# A nanobody against the small subunit of nitrite reductase

The target was the small subunit of a bacterial NADH-dependent nitrite reductase, and the binder was a nanobody (VHH) of 118 residues.

Target sequence: MTAVLEPTWVNVCALRMLPPEHGVAVLLPSGEQIAVFRTQDDELFALDNLDPVSGAAVLSRGIVGDRAGRPVVSSPMHKQAFDLRTGRCLDDPTIFVRAHPVRLVAETVQVGRP

Starting nanobody: QVQLQESGGGLVQPGGSLRLSCIASGRTSSTFNVGWFRQVPGKERTFVSGINLNTDPTYYVNSVKGRFTISRDRAKNTVYLQMNSLKPEDTAVYYCAARARGRDGLYWGQGTQVTVSS

Folding the sequences together gives this model.
């Protein structure tokens, strides 16, 4: 008897404000800072913005790219590549961040909260 | 410097459970990830599970997913590995490891033996 809980959706920005291959940082009401990314293929992803290696909230300023079909963002501080779907560092299983649901509704990008 | 101390290992029958603890001390404020590795004699240490200390996302290798649960207690600077449905293949020395800002490598604990045998 398990109900599926709907996420609480938070507006981030209009899609036009998020160019392909770029990210934006969003401060949620909870105080959490999220990085939202758009790929060249118009997929949307969201990760915690805090780069755990540097301790700086900079992942939104990372370089969006692709590794063998996997969309990634490379941190500007230490060049670790994070899988945009999962938040996991590709080359080091001991490094990862939280990935958040994301969707597009009426040209507005939204990030899901549990 | 970060010091890690594991506890909770022991001998258990197949299907049994153990809870490992890793207590961190020293300059722990820069620690951002803590995880568990295990090592069978003659082989390299292999990653088992980890937790990011910022927002607590977790990761498990496929062989333990669904059976092991990593968690932490912020107040005690302690990370736990609850190991259920243990199999003989889980027999190993389990090491706690931590990543901290300003260090290229991992801090390691001394290890705790887990033996799953009838």
């Amino acid at each position: 008897m398990t109900a599926v809980l709907e996420p609480t959706w938070v507006n981030v920005c209009a899609l036009r404000m998020l160019p392909p291959e770029h990210g934006v940082a969003v401060l949620l009401p909870s105080g959490e800072q999220i990085a939202v990314f758009r790929t060249q293929d118009d997929e949307l992803f969201a990760l915690d913005n805090l780069d755990p290696v540097s301790g700086a909230a900079v992942l939104s300023r990372g370089i969006v790219g692709d590794r063998a079909g996997r969309p990634v963002v490379s941190s500007p501080m230490h060049k670790q590549a994070f899988d945009l779907r999962t938040g996991r560092c590709l080359d080091d299983p001991t490094i990862f961040v939280r990935a958040h649901p994301v969707r597009l509704v009426a040209e507005t990008v939204q990030v899901g909260r549990p | 410097q970060v010091q890690l101390q594991e506890s909770g290992g022991g001998l258990v029958q197949p299907g049994g459970s153990l809870r490992l603890s890793c207590i961190a001390s020293g300059r722990t404020s820069s620690t951002f990830n803590v995880g568990w590795f295990r090592q069978v004699p003659g082989k390299e240490r292999t990653f088992v599970s980890g937790i990011n200390l910022n927002t607590d996302p977790t990761y498990y290798v496929n062989s333990v997913k669904g059976r092991f649960t990593i968690s932490r207690d912020r107040a005690k600077n302690t990370v736990y590995l609850q190991m259920n449905s243990l199999k003989p293949e889980d027999t190993a020395v389990y090491y706690c490891a931590a990543r901290a800002r300003g260090r290229d490598g991992l801090y390691w604990g001394q290890g705790t033996q887990v033996t799953v045998s009838s």

Residues are numbered sequentially along each chain, not by an antibody scheme. All structures and changes in binding were computed, and none was measured.

The starting design sat mainly on two loop segments of the target, one around Pro52 and the other running from Arg88 to Arg98. In CDR1, Phe32 lay against the target's Pro52, Val53 and Ile95, and Asn33 hydrogen-bonded to the backbone of Thr94. The framework residues Phe37 and Phe47 also met Thr94.

In CDR2, Asn52 hydrogen-bonded to the backbone of the target's Phe96, and Asn54 touched Leu50. Thr55 bonded to Asp48 and Arg98, Pro57 lay along Phe96 to Arg98, and Tyr59 bonded to Arg88. From CDR3, Arg99 formed a salt bridge with the target's Asp92, while Arg101 reached the backbone of Pro52.

Each mutant was made from the best design so far, called the baseline, and compared with it.

## CDR1 and the beginning of CDR2

Changing the binder's Phe32 to Tyr was predicted to improve binding. Phenylalanine had touched the target's Pro52, Val53 and Ile95, and tyrosine kept Pro52 and Val53 but lost Ile95. An aromatic ring suits such a nonpolar patch, but the added hydroxyl showed no new hydrogen bond, so the contacts did not explain the gain. This mutant became the baseline.

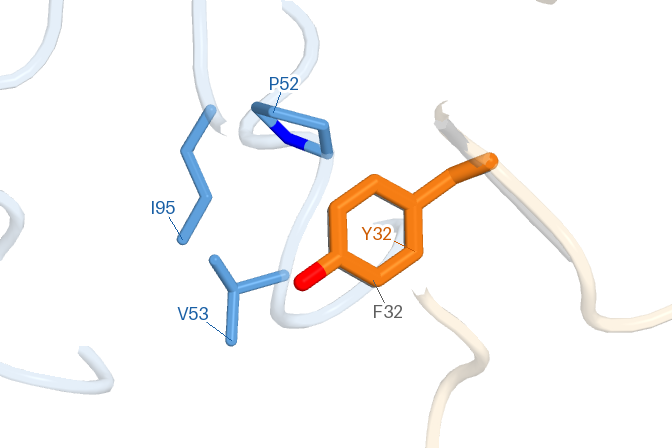
Phe32 to Tyr beside the target's Pro52, Val53 and Ile95, with the old side chain in gray, the new one in orange and target residues in blue. The close-ups each come from a single predicted structure, whose polar contacts are dashed; the description keeps to bonds found in a majority of the models.

The CDR2 substitution Ile51 to Leu gave a poorer predicted binder. Both residues only grazed the target's Phe96, so the cause was not visible at the interface. Moving the side chain's branch point may have altered how the base of CDR2 fitted into the nanobody itself. Ile51 was kept.

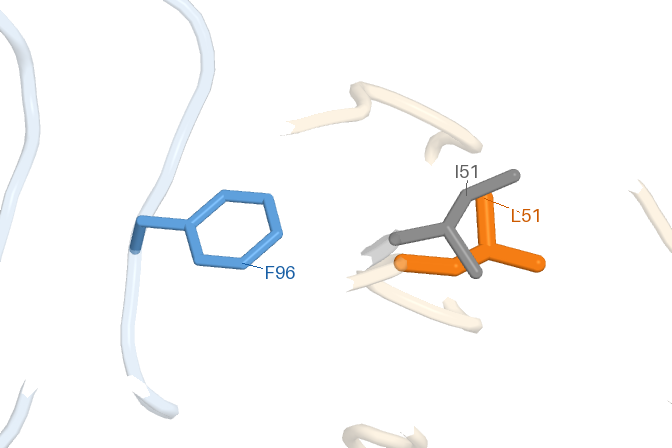
Ile51 to Leu near the target's Phe96.

One mutant combined Tyr32 to Phe and Val34 to Met in CDR1 with Asn54 to Leu in CDR2, and its predicted binding was stronger. The restored Phe32 regained the target's Ile95. Position 34 had no lasting contact with the target as either valine or methionine. Leu54 touched both Leu50 and Pro52 of the target, where asparagine had reached only Leu50.

A hydrocarbon side chain is a plausible partner for leucine and proline, but the substitutions came together and none could be credited alone. All three entered the baseline.

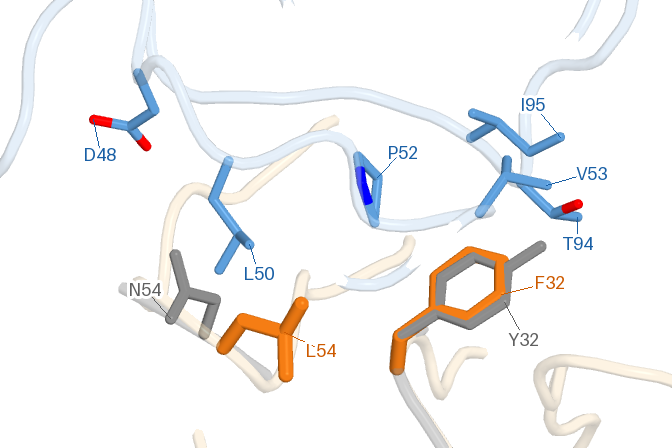
Tyr32 to Phe and Asn54 to Leu, with the target's Asp48, Leu50, Pro52, Val53, Thr94 and Ile95.

## Residues facing the two target loops

Asn52 to Trp, in CDR2, was predicted to weaken binding greatly. The asparagine had rested against the target's Phe96 and hydrogen-bonded to its backbone. With tryptophan the complex could not be modelled reliably, so there were no new contacts to inspect. A side chain that bonds to backbone must lie close to it, and the bulky indole probably could not reproduce the small amide's fit. Asn52 stayed.

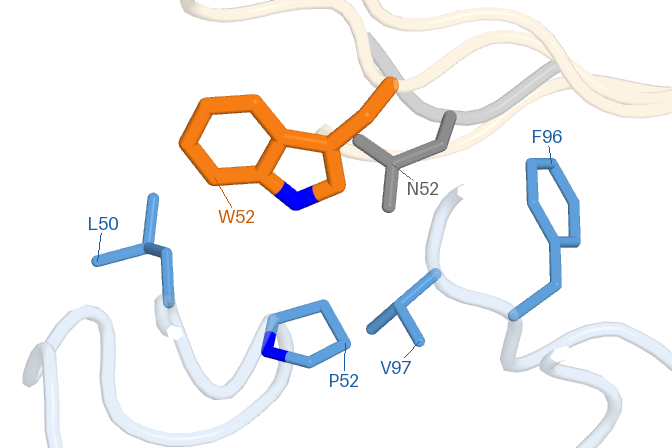
Asn52 to Trp among the target's Leu50, Pro52, Phe96 and Val97.

Predicted binding was also much weaker when Arg101 in CDR3 was changed to Leu. The arginine had stretched along the target's Val53, Ser54 and Gly55, and in the starting design it had bonded to the backbone of Pro52. The mutant settled into no dependable arrangement on the target. Leucine is shorter and has no polar tip, so it may have been unable to follow a loop with exposed backbone groups. The baseline retained Arg101.

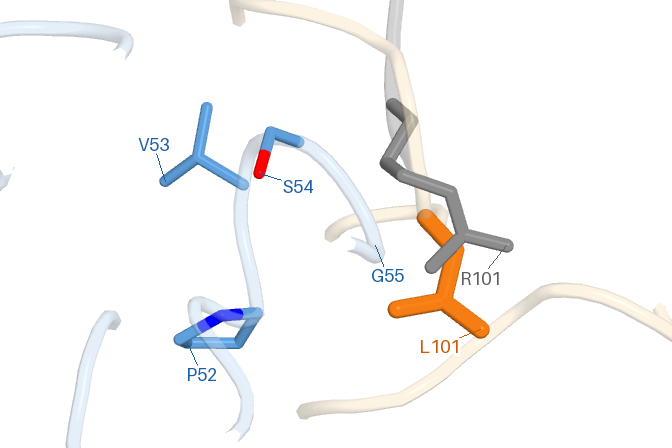
Arg101 to Leu beside the target's Pro52, Val53, Ser54 and Gly55.

## CDR2 along the target surface

Replacing the binder's Tyr59 with His was predicted to strengthen binding. Tyrosine had hydrogen-bonded to the target's Arg88 and lain against Arg88 and Phe96. Histidine preserved these interactions and added contact with Pro93, which suggested that the smaller polar ring fitted more closely here.

The framework's Lys65 also came near the target's Arg88, bringing like charges together, but any repulsion did not cancel the predicted gain. His59 was carried forward.

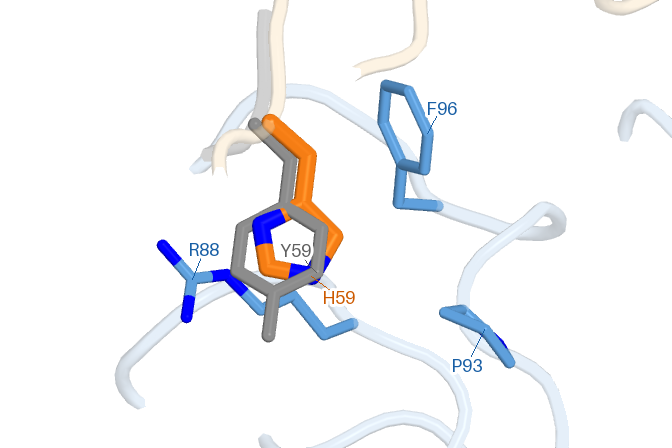
Tyr59 to His with the target's Arg88, Pro93 and Phe96.

The mutant with the binder's Leu54 changed to Met was a poorer predicted binder. Methionine touched the target's Leu50 and Pro52 just as leucine had, although elsewhere the binder's Asn33 lost its close fit against Thr94. The flexible chain may have held the position less firmly than a branched one, but the local contacts did not distinguish them. Leu54 remained.

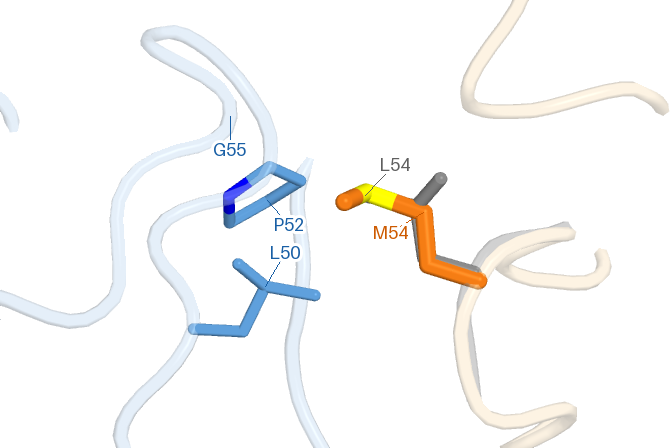
Leu54 to Met near the target's Leu50, Pro52 and Gly55.

Gly50 to Thr, at the foot of CDR2, was predicted to impair binding severely. Glycine had made only glancing contact with the target's Phe96, and the threonine mutant could not be placed on the target with confidence. A residue with little contact can still matter for the room it leaves. Threonine branches right next to the backbone and probably crowded Phe96 or the surrounding binder residues. The substitution was dropped.

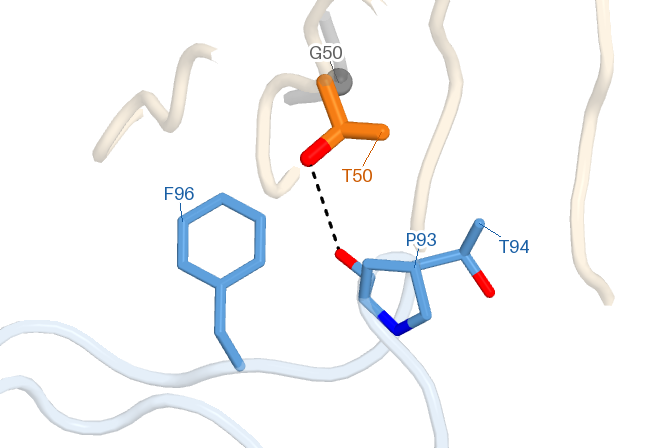
Gly50 to Thr facing the target's Pro93, Thr94 and Phe96.

With the binder's Pro57 changed to Tyr, predicted binding was far weaker. Tyrosine still lay along the target's Phe96, Val97 and Arg98, but its neighbours lost contacts. Thr55 no longer touched or hydrogen-bonded to the target's Asp48, and His59 lost Pro93.

Proline restricts the backbone, so it probably held CDR2 in a shape that let the residues on either side reach the target. Tyrosine's bulk may also have displaced the loop. Pro57 was kept.

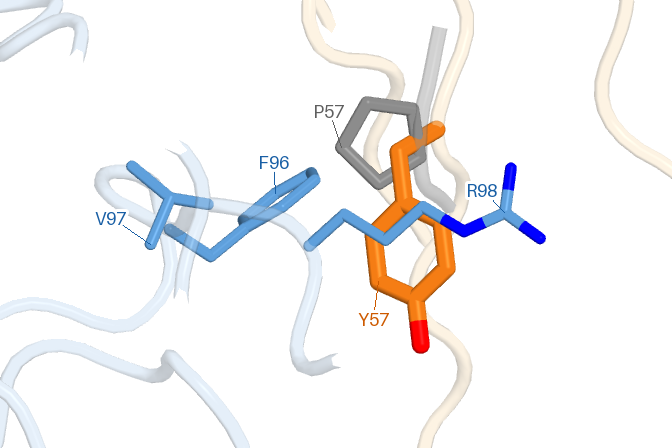
Pro57 to Tyr along the target's Phe96, Val97 and Arg98.

## Hydrogen bonds to the target backbone

The binder's Asn52 to Asp substitution produced a much poorer predicted binder. No trustworthy complex emerged to compare with asparagine's contact and backbone hydrogen bond at the target's Phe96. Aspartate is nearly the same size, but it carries a negative charge and lacks the amide's hydrogen-bond donor. Taken with the tryptophan mutant, this suggested that the site needed both a compact shape and a neutral amide. Asn52 again stayed.

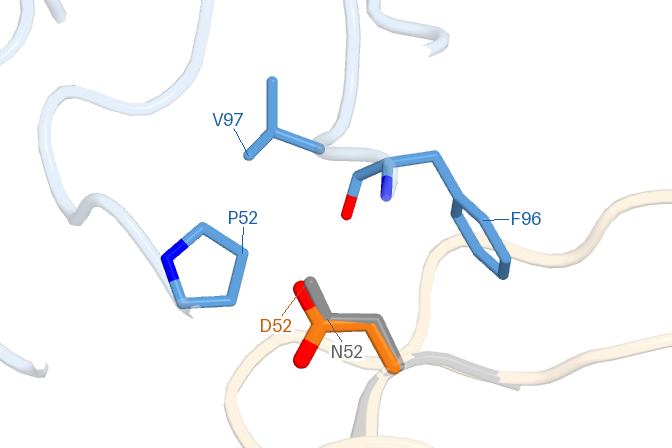
Asn52 to Asp, with the mutant laid onto the baseline's pose near the target's Pro52, Phe96 and Val97.

In CDR1, Asn33 to Thr was predicted to improve binding. Both side chains hydrogen-bonded to the backbone of the target's Thr94 and touched Thr94 and Phe96, so the contacts alone gave no reason for the difference. Threonine may have made the same bond with less freedom to lose, while offering a methyl group to nonpolar neighbours. Thr33 joined the baseline.

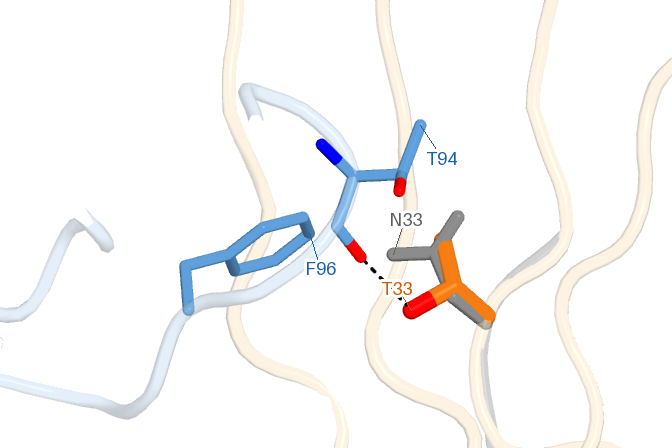
Asn33 to Thr beside the target's Thr94 and Phe96.

## The nonpolar patches and the edge of CDR2

Phe32 to Tyr, made again on this newer baseline, left predicted binding about the same. As before, tyrosine kept the target's Pro52 and Val53 and gave up Ile95. The earlier gain did not recur, which suggested that any benefit of the hydroxyl depended on the rest of the binder. Phe32 was retained.

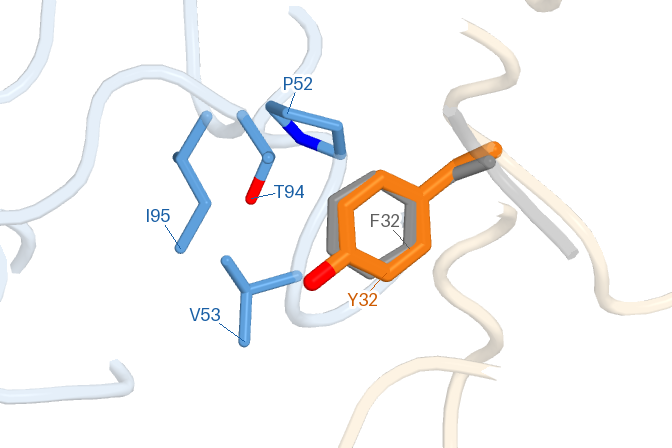
Phe32 to Tyr with the target's Pro52, Val53, Thr94 and Ile95.

Changing the binder's Ile51 to Met made little difference to predicted binding. Methionine, like isoleucine, merely brushed the target's Phe96, and the binder's Thr33 lost its contact with that residue. The unbranched chain may have adapted to a space that suited leucine less well, though the interface offered no evidence on this. Ile51 stayed in the baseline.

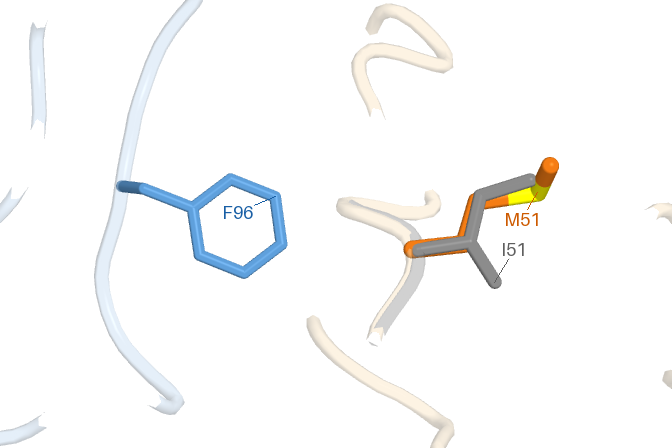
Ile51 to Met near the target's Phe96.

Predicted binding was essentially unchanged by Leu54 to Tyr in CDR2. The ring covered the same target residues, Leu50 and Pro52, while the binder's Arg101 lost its hydrogen bond to the Pro52 backbone. The site evidently had room for a larger side chain, so bulk was an unlikely explanation for the earlier methionine result. Tyrosine was not adopted.

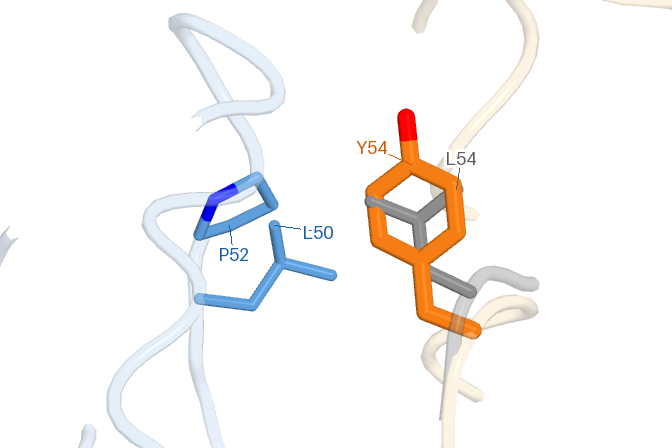
Leu54 to Tyr against the target's Leu50 and Pro52.

The binder's Asp56 to Asn mutant was neither a better nor a poorer predicted binder. Both residues had only marginal contact with the target's Arg98. Aspartate could in principle pair with arginine, but it had formed no salt bridge here, which probably explained why removing the charge mattered so little. Asp56 was left in place.

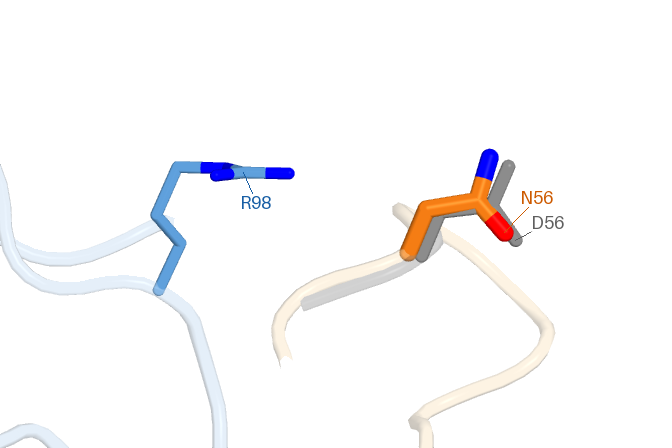
Asp56 to Asn near the target's Arg98.

## CDR3 at the target's Asp92

Arg99 to Asp, in CDR3, was predicted to weaken binding sharply. Arginine had formed a salt bridge with the target's Asp92, hydrogen-bonded to Thr94 and leaned on Ile95. The mutant had no convincing bound arrangement. Aspartate was probably too short to replace those interactions, and it would have presented a negative charge to another acid. The substitution was discarded.

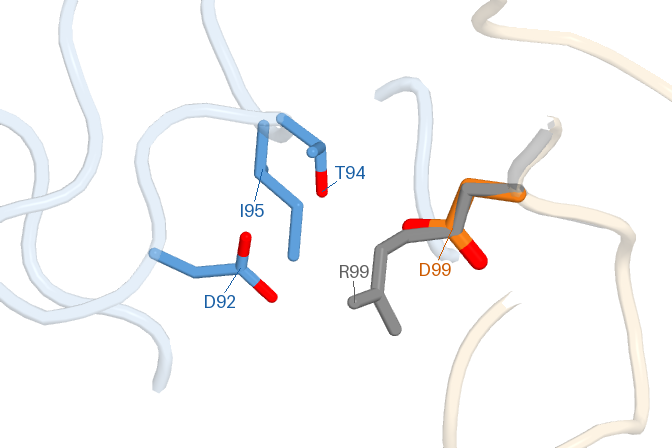
Arg99 to Asp, with the mutant laid onto the baseline's pose at the target's Asp92, Thr94 and Ile95.

The binder's Arg99 to Ala mutant likewise had far weaker predicted binding. Its position on the target was too uncertain for contacts to be assigned. Alanine removed the long, charged side chain without introducing an acid, so repulsion was not needed to account for a large loss. Arginine's own interactions with Asp92, Thr94 and Ile95 appeared to matter, and it was kept.

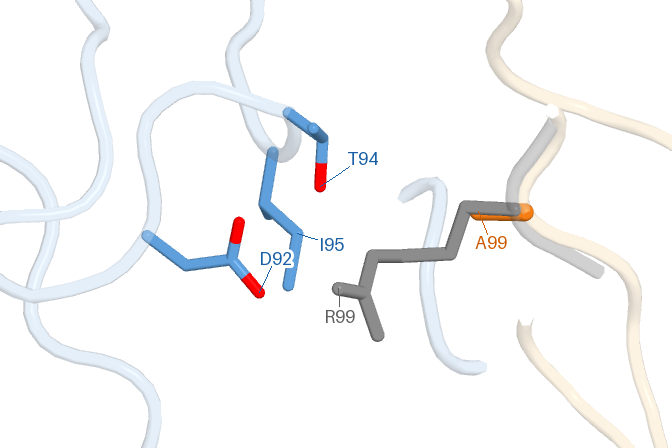
Arg99 to Ala, with the mutant laid onto the baseline's pose at the target's Asp92, Thr94 and Ile95.

## The foot of CDR2

Gly50 to Ala in the binder was predicted to leave binding much as it was. The added methyl group made fuller contact with the target's Phe96 than glycine had, while the binder's Thr33 lost its own contact with that residue. One contact may simply have replaced the other. There seemed to be room for a methyl group here, though not for threonine's branched side chain. Gly50 remained.

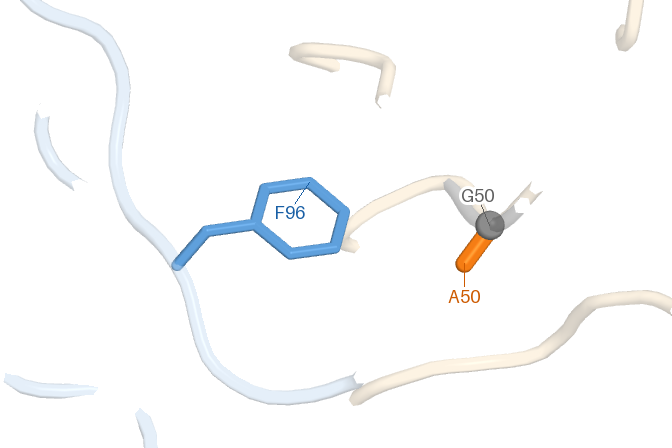
Gly50 to Ala facing the target's Phe96.

## What the target favors

The best design differed from the start by Asn33 to Thr, Val34 to Met, Asn54 to Leu and Tyr59 to His. It was a far better predicted binder than the starting nanobody, and its interface was modelled with confidence.

Final nanobody: QVQLQESGGGLVQPGGSLRLSCIASGRTSSTFTMGWFRQVPGKERTFVSGINLLTDPTHYVNSVKGRFTISRDRAKNTVYLQMNSLKPEDTAVYYCAARARGRDGLYWGQGTQVTVSS

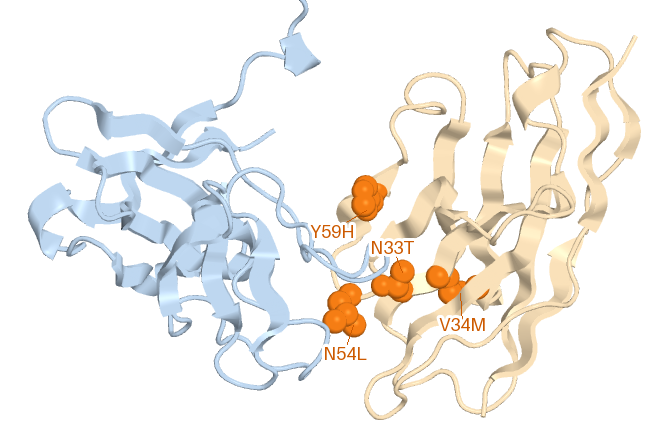
The final complex, with the target in pale blue, the binder in pale orange and the side chains that differ from the start as orange spheres.

The predictions favored a binder that followed the target's Asp92 to Arg98 segment closely. That meant Arg99 to pair with Asp92, a neutral Asn52 at the backbone of Phe96, and Thr33 at the backbone of Thr94. His59 was preferred to tyrosine beside Arg88 and Pro93. Pro57 appeared to shape CDR2 so that Thr55 could reach Asp48, and the binder's position 50 suited glycine or alanine.

On the target's Leu50 to Gly55 loop, the predictions favored the long, polar Arg101, an aromatic ring at the binder's position 32, and leucine or tyrosine at position 54. Position 51 accepted isoleucine or methionine, and position 56 did not need its charge. The separate value of Met34 was unknown.

The largest predicted losses came from removing Arg99 or Arg101, putting bulk or negative charge at position 52, placing threonine at position 50, and exchanging Pro57 for tyrosine. Leucine at position 51 and methionine at position 54 were also disfavored, though less strongly.